The target is tripartite motif-containing protein 2-like, from Saccostrea cucullata.

Target sequence: MCENRNLDICGADCEAQAVVVVNQAGTPQFKYTGHPSTTKEEKFYPHGITTDSQSLILIADYYNKSVHIIDQDGQFLRFINKCDLENPWSLCVDTRDNLFVAENMSCKVKKIKYL

Starting antibody Fv: VH: QVQLQQSDAELVKPGASVKISCKASGYKYTIFIMHWVKQKPEQGLEWIGYIESVDGDTKYNEKFKGKATLTADKSSSTAYMQLNSLTSEDSAVYFCKMWHGYYWGQGTTLTVSS VL: DIVMTQSQKFMSTSLGNRVSVTCKASQNIGSYLAWFQQKPGQSPKTLIYSASRRQSGVPDRFTGSGSGTDFTLTINNVQSEDLAEYFCQQDYSLPFTFGGGTKLEIK

Folding the sequences together gives this model.
Amino acid sequence: MCENRNLDICGADCEAQAVVVVNQAGTPQFKYTGHPSTTKEEKFYPHGITTDSQSLILIADYYNKSVHIIDQDGQFLRFINKCDLENPWSLCVDTRDNLFVAENMSCKVKKIKYL
Amino acid sequence: QVQLQQSDAELVKPGASVKISCKASGYKYTIFIMHWVKQKPEQGLEWIGYIESVDGDTKYNEKFKGKATLTADKSSSTAYMQLNSLTSEDSAVYFCKMWHGYYWGQGTTLTVSS
Amino acid sequence: DIVMTQSQKFMSTSLGNRVSVTCKASQNIGSYLAWFQQKPGQSPKTLIYSASRRQSGVPDRFTGSGSGTDFTLTINNVQSEDLAEYFCQQDYSLPFTFGGGTKLEIK
Repeated sequence: MCENRNLDICGADCEAQAVVVVNQAGTPQFKYTGHPSTTKEEKFYPHGITTDSQSLILIADYYNKSVHIIDQDGQFLRFINKCDLENPWSLCVDTRDNLFVAENMSCKVKKIKYL
Repeated sequence: QVQLQQSDAELVKPGASVKISCKASGYKYTIFIMHWVKQKPEQGLEWIGYIESVDGDTKYNEKFKGKATLTADKSSSTAYMQLNSLTSEDSAVYFCKMWHGYYWGQGTTLTVSS
Repeated sequence: DIVMTQSQKFMSTSLGNRVSVTCKASQNIGSYLAWFQQKPGQSPKTLIYSASRRQSGVPDRFTGSGSGTDFTLTINNVQSEDLAEYFCQQDYSLPFTFGGGTKLEIK
């Protein structure tokens, strides 16, 4: 779970295969279930979730070995899928908008320039 | 208030090349994915391909491989499509479309005339 | 390639009526479908994305429905400005193909 710059709360629910975004009162804003057009048809498995200084939402997708980037309204912006990610698990963004992705099986952390 | 401004209409001879530009303004992010679409009179729309500005990665409709070359300049928020070896079948209106936000450019009319 | 079929090339209606434009995909595309409106001499305008999500600034009389292979754009309370051609497009699988279009006329 994380709080975005617009004060919305973002939660990954891997059982529901979705990211759910609510406002501070808990009112649902949207649900994001992945974007299959440029990936293999794997189950959307969101785990790690974070936001950046531009209110973008970054989502680690374990099975698709990728990071999804969507805007604060849930619209798809891009994937990060060319960094040889091995089961991306958790992630954070530093104050300079550098993305750090922790990989579950390899126990590695990768630094990614995504902007 | 996001606008995609395309370059002006072109009238060219067969065998020439043309480069159509699409500049994004009012868009708050530094990266984009830009699609290109062809429309001939009384015909439908055809998807040509897209380019990711972050790394220059492209995907093409097989029908347009060798015909179209997509490039982007992230620093100027501009995408380009070059069309090569032009024939009358390339005469059409060409649109850019940004994937994020679903913005459309105004279109660029290309006329290939002998 | 996924073939998108809009079986009705022309439709005619009267102001205030309800009209439905259909689009059929040759395979299951989930909800990865968009609807566009194109008025004569203009660029397309996005109405609906993800099968049912209305683009910002689009009147609520435009609704999208369906999933899998059968999709519908419904225009309630048709207005004179709705005279246009309507296209569907799938963004499920490359290449991202369009339907053939449906021209809406107002009597």

All structures and binding outcomes here are computed predictions, and none has been measured.

## Round 1: heavy H100Q

Heavy H100 (numbering runs sequentially along each chain) sits in CDR-H3, hydrogen-bonding to target D71 and packing against D71, Q75 and L77. Compared with the starting design, our template, H100Q produces far looser predicted binding. No reliable bound structure emerges. Glutamine can hydrogen-bond, but probably cannot replace the ring's packing.

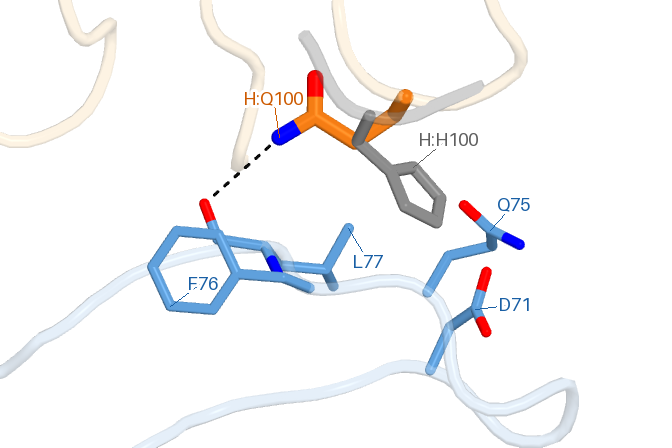
Heavy H100Q beside target D71, Q75, F76 and L77, with the old side chain gray, the new one orange and the target blue. Throughout, dashed lines are the polar contacts of just the one model drawn; a bond that most other predictions lack is treated as absent in the text.

## Round 2: heavy K28S/D57N, light Y32F/L94E

Heavy K28 grazes target Q54, and heavy D57 salt-bridges to target K82. Light Y32 hydrogen-bonds to the target's G34 backbone and packs against H35 and P36, while light L94 has no lasting contact. After these mutations, the binder is predicted to bind as before, and the template stays.

Heavy S28 still grazes Q54, and heavy N57 hydrogen-bonds to K82. Light F32 keeps only the packing, and light E94 brushes target S37 and K40. The lost charge pair and hydroxyl seem dispensable, though the mutations could offset one another.

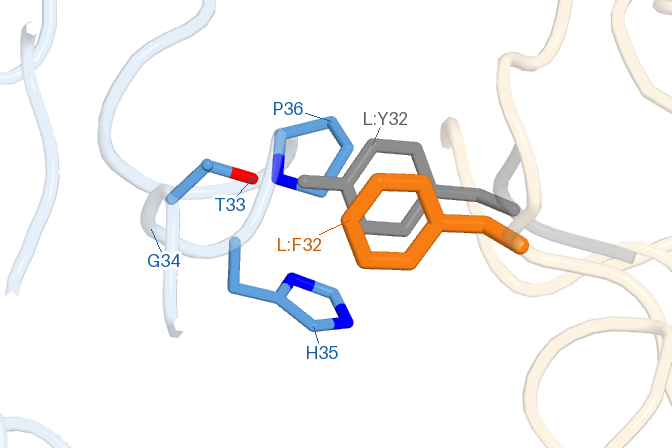
Light Y32F beside target T33, G34, H35 and P36.

## Round 3: heavy Y27R

Heavy Y27, in CDR-H1, only skims target L77. With Y27R, the binder is predicted to rank far below the template, and its placement is uncertain. So faint a contact cannot explain this; the ring may support the loop's shape.

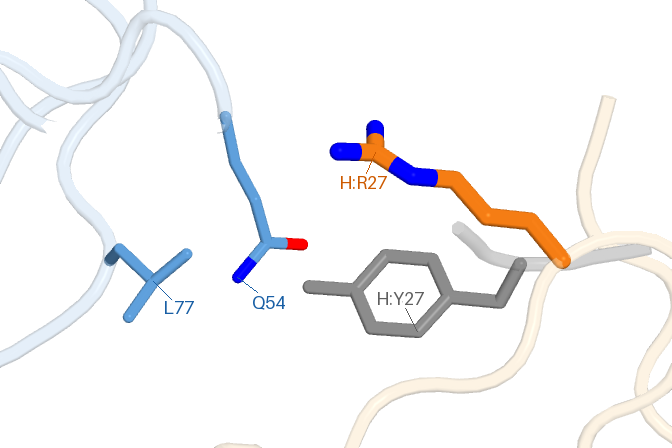
Heavy Y27R, laid onto the template's pose, near target Q54 and L77.

## Round 4: heavy Y102T

Heavy Y102, in CDR-H3, brushes target Q75. The Y102T variant is predicted to be severely impaired, with no dependable complex. Again the contacts say little, but small, branched threonine may brace the loop less well than a ring.

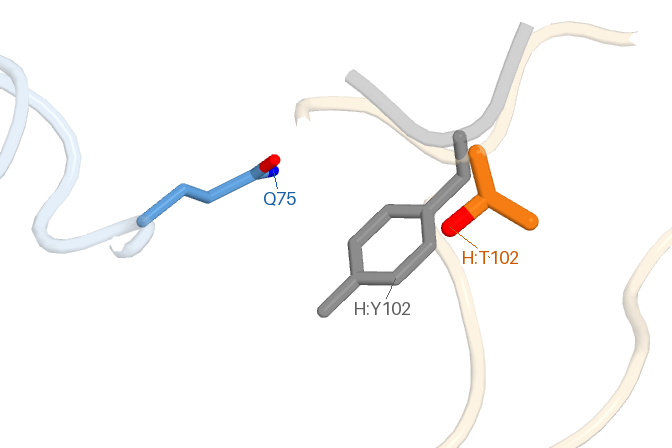
Heavy Y102T near target Q75.

## Round 5: light R53H

Light R53, in CDR-L2, hydrogen-bonds to the backbone of target D73. Once R53H is made, the modelled interaction is preserved, and the template stays. The shorter histidine loses steady contact, and light Y32 loses its bond to target G34, suggesting that neither bond matters much.

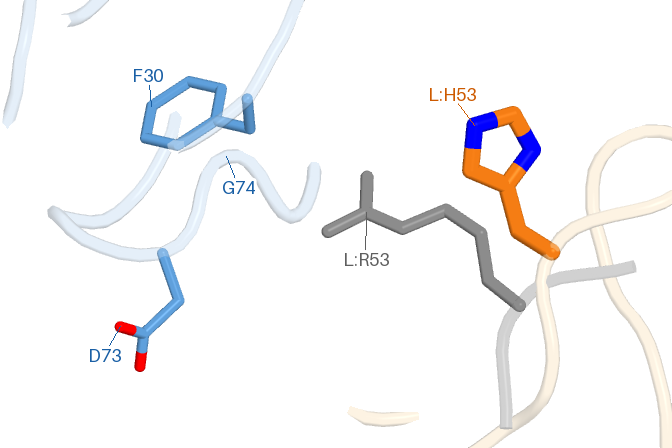
Light R53H near target F30, D73 and G74.

## Round 6: heavy V54D/W99Y/H100Q, light Y49E

Heavy V54 rests on target R78, heavy W99 on target H35 and F76, and heavy H100 on target D71, Q75 and L77. Light Y49, in the framework, hydrogen-bonds to Q75. Versus the template, this combination is expected to bind far worse, and it cannot be placed reliably. H100Q alone did as much, so the other mutations cannot be judged.

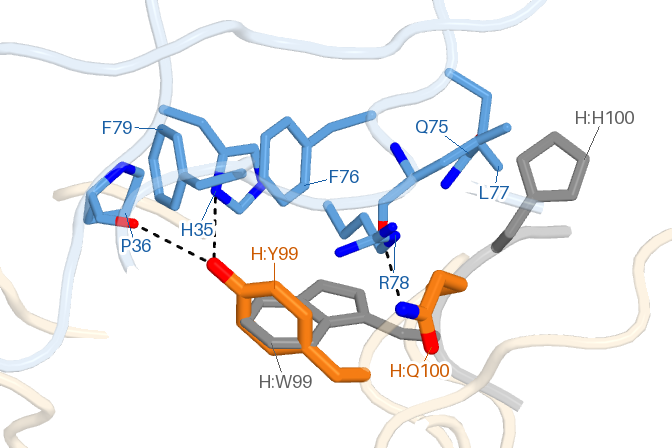
Heavy W99Y/H100Q beside target H35, P36 and Q75 through F79.

## Round 7: heavy D55Y/G101S, light Y32Q/L94T

Heavy D55 salt-bridges to target K82, and the heavy G101 backbone hydrogen-bonds to target Q75. Light Y32 lies against target G34 through P36, while light L94 has no stable partner. Together the mutations produce much looser predicted binding, without a trustworthy complex. Losing an acid, a flexible glycine or an aromatic ring could each be responsible.

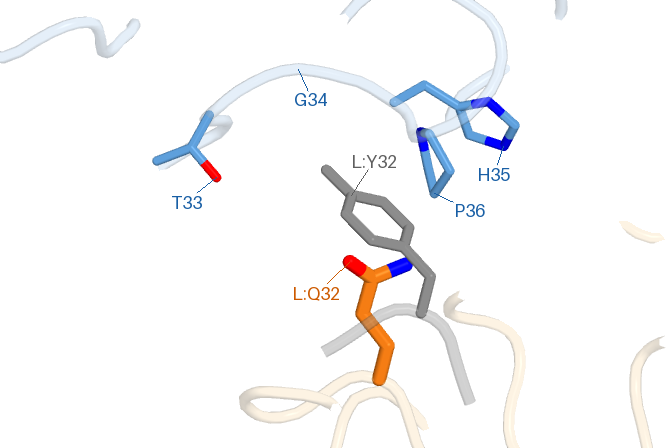
Light Y32Q beside target T33, G34, H35 and P36.

## Round 8: heavy H100K

The template's heavy H100 bonds to target D71 and packs against Q75 and L77. After H100K, the binder is expected to bind far more loosely, with no settled position. Lysine could in principle pair with D71, but like glutamine it lacks the compact ring this site seems to prefer.

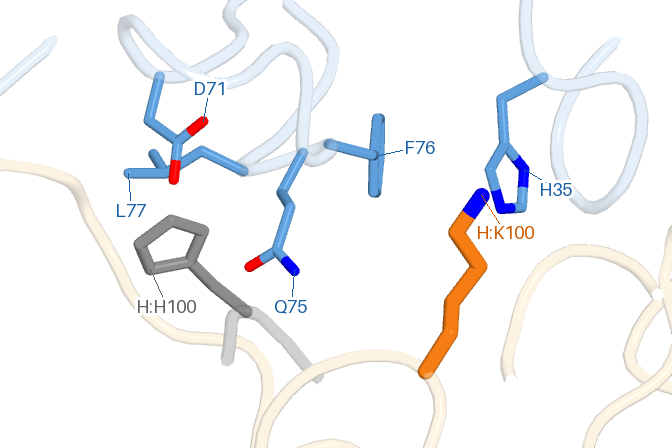
Heavy H100K, laid onto the template's pose, near target H35, D71, Q75, F76 and L77.

## Round 9: heavy Y29F

Heavy Y29, in CDR-H1, packs against target Q54, L56 and L77. With Y29F, the binder is predicted to rank far below the template, and no convincing complex forms. Only a hydroxyl is removed, and it has no modelled hydrogen bond to the target, so the contacts leave this unexplained.

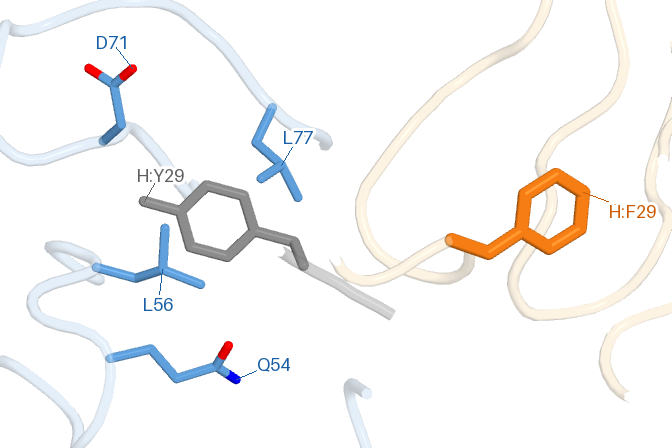
Heavy Y29F, laid onto the template's pose, near target Q54, L56, D71 and L77.

## Round 10: heavy I33E

Heavy I33, in CDR-H1, leans on target F76 and R78. Predicted binding of the I33E variant is essentially unchanged, so the template stays. Glutamate only grazes target H35 and F76, while heavy D55 gains packing against target K82. The isoleucine's packing appears to be expendable.

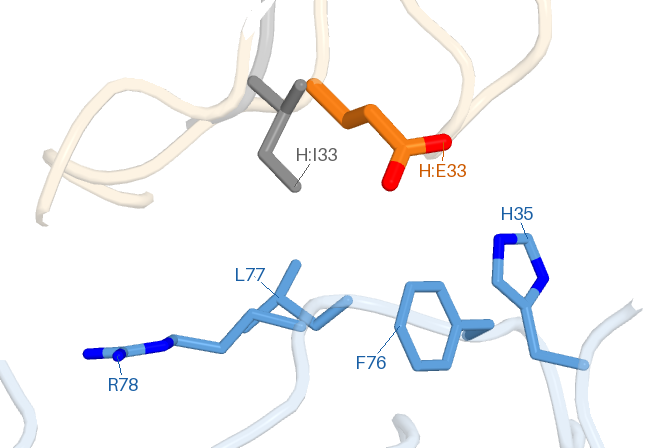
Heavy I33E beside target H35, F76, L77 and R78.

## Round 11: heavy Y29H/V54A, light Y32L/D91W

Heavy Y29 packs against target Q54, L56 and L77, and heavy V54 against target R78. Light Y32 covers target H35 and P36, and light D91 skims H35. Once these mutations are made, the modelled interaction is badly undermined, and the binder's position is unresolved. Round 9 makes Y29H a suspect, but nothing isolates it.

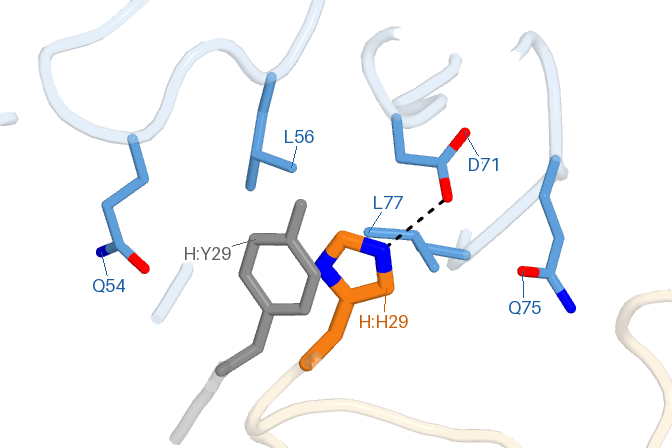
Heavy Y29H near target Q54, L56, D71, Q75 and L77.

## Round 12: heavy I33V

This mutation shortens heavy I33, which touches target F76 and R78. Versus the template, I33V is expected to bind equally well, and it is not kept. Valine just brushes target L77 and R78. Heavy E52 gains a salt bridge to R78 and heavy V54 reaches target L115, while heavy G101 loses its bond to target Q75. These shifts may cancel.

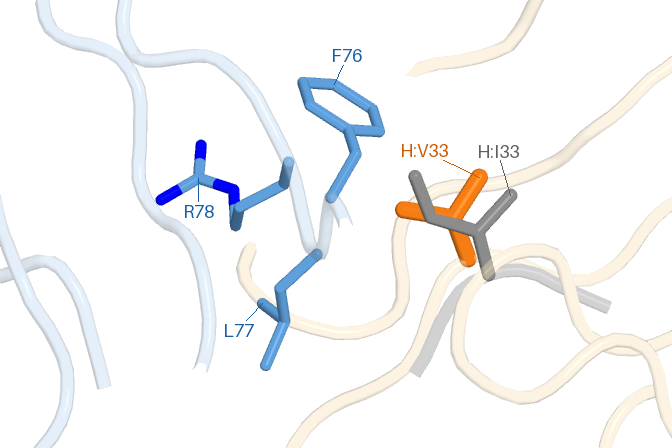
Heavy I33V beside target F76, L77 and R78.

## Round 13: heavy Y50E

Heavy Y50, in CDR-H2, has no lasting target contact. Y50E produces tighter predicted binding and becomes the template.

The glutamate has no steady contact either, so its effect is probably indirect. Heavy E52 now packs against and salt-bridges to target R78, and heavy V54 meets target L115. Light Y32 and R53 lose their bonds to the target backbone. Extra negative charge may suit the basic R78 and K82 patch; the new bridge alone may not suffice, since it also appeared in round 12.

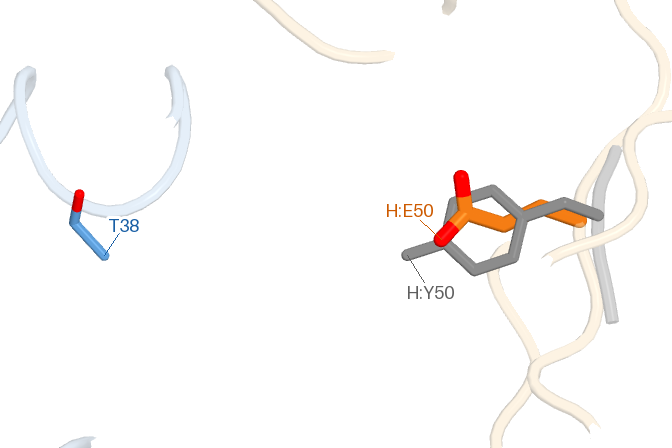
Heavy Y50E near target T38.

## Round 14: heavy Y102H, light G30D/Y32W/D91N

In this template, heavy Y102 and light G30 have no steady contacts, light Y32 packs against target P36, and light D91 grazes P36. After these mutations, the binder is predicted to bind more tightly, and all are carried forward.

Light W32 spreads across target G34, H35 and P36, plausibly thanks to its larger ring. Heavy H102 retains a ring and brushes target Q75. Light D30 has no steady contact, and light N91 still grazes P36. This round alone cannot apportion the credit.

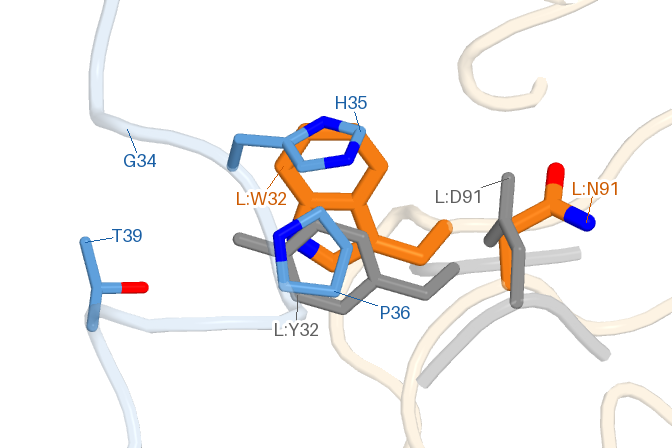
Light Y32W/D91N beside target G34, H35, P36 and T39.

## Round 15: light N91D

This mutation restores aspartate at light N91, a CDR-L3 residue skimming target P36. With N91D, the binder is expected to rank below the template, so asparagine stays. Aspartate makes the same faint contact, and light Y92 gains packing against target K40. Asparagine therefore helps in this background, though the contacts do not show why; perhaps a charge is poorly accommodated here.

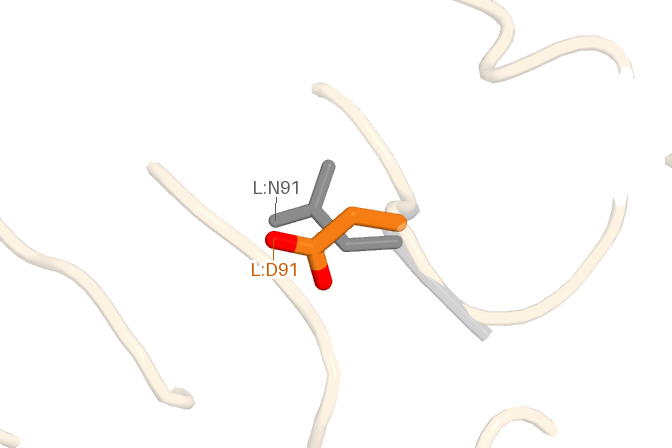
Light N91D, with no target residue close enough to draw.

## Round 16: heavy W99E

Heavy W99, in CDR-H3, packs against target H35 and F76. Predicted binding of the W99E variant is improved, making it the template.

Glutamate hydrogen-bonds to H35 while still touching F76, so a polar partner may suit H35 better than bulk does. Heavy H100 gains packing on F76, and heavy I33 on target R78. Heavy E52 adds a salt bridge to target K82 but loses packing on R78, and heavy V54 withdraws from R78 and target L115.

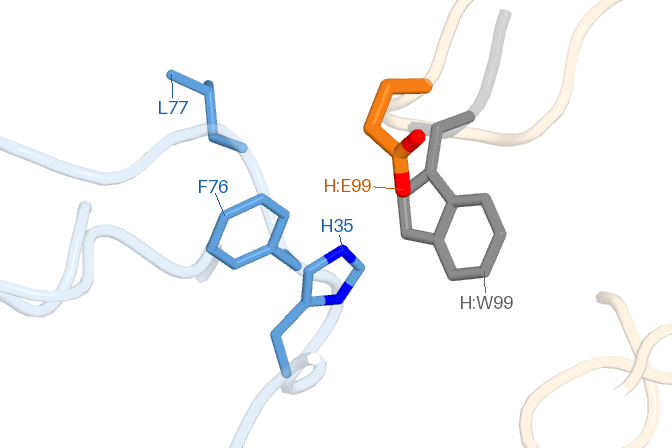
Heavy W99E beside target H35, F76 and L77.

## Round 17: heavy E52A

Heavy E52, in CDR-H2, now salt-bridges to target R78 and K82. Once E52A is made, the modelled interaction is weakened, so glutamate stays. Alanine has no steady contact, and although heavy V54 returns to R78, that packing apparently cannot replace the charge pairing.

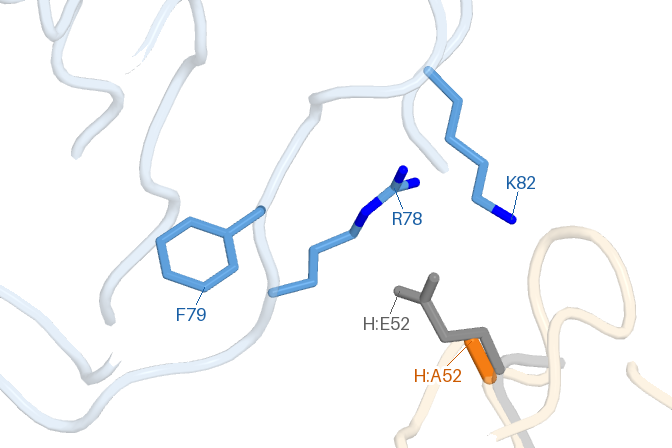
Heavy E52A near target R78, F79 and K82.

## Round 18: heavy E99K

Heavy E99 hydrogen-bonds to target H35 and packs against F76. Versus the template, E99K is expected to bind far worse, with no reliable complex. Neutral tryptophan was workable and glutamate better, so positive charge is the likely problem, and lysine also cannot accept a hydrogen bond from H35.

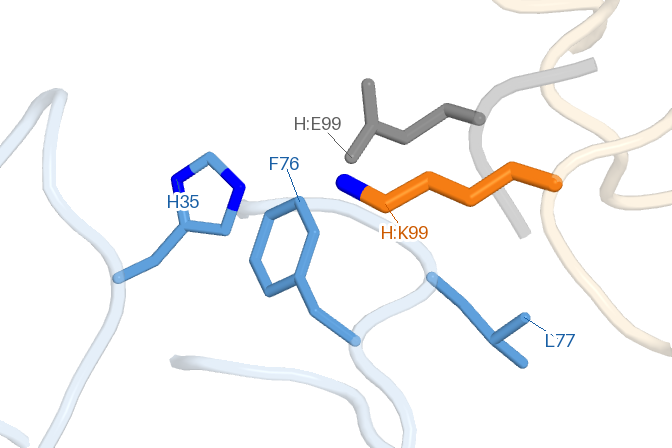
Heavy E99K beside target H35, F76 and L77.

## The final design

The best design comes from round 16 and carries heavy Y50E/W99E/Y102H and light G30D/Y32W/D91N. It is predicted to bind far better than the start, with a confidently modelled interface.

Final sequence: VH: QVQLQQSDAELVKPGASVKISCKASGYKYTIFIMHWVKQKPEQGLEWIGEIESVDGDTKYNEKFKGKATLTADKSSSTAYMQLNSLTSEDSAVYFCKMEHGHYWGQGTTLTVSS VL: DIVMTQSQKFMSTSLGNRVSVTCKASQNIDSWLAWFQQKPGQSPKTLIYSASRRQSGVPDRFTGSGSGTDFTLTINNVQSEDLAEYFCQQNYSLPFTFGGGTKLEIK

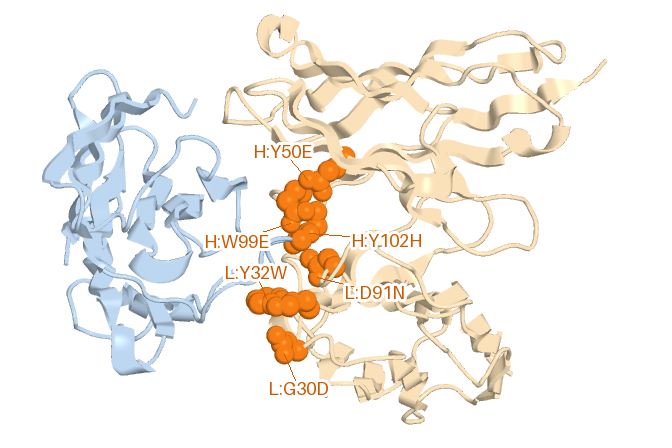
The final complex, with the target pale blue, the binder pale orange and side chains that differ from the start as orange spheres.

The predictions favor a core of heavy Y29 against target Q54, L56 and L77, and heavy H100 against target D71, Q75, F76 and L77, with neither residue tolerating the replacements tried. They favor acids toward target R78 and K82, notably heavy E52, accompanied by D55 and D57, with E50 probably helping indirectly. Target H35 is best met by glutamate at heavy 99. An aromatic at light 32 appears to suit the target's G34 to P36 loop, and light 91 prefers asparagine to aspartate.

Heavy 33 and light 53 have room for variation. The predictions argue against lysine at heavy 99 or 100, and against removing the rings at heavy 27 and 102, even though both hardly touch the target.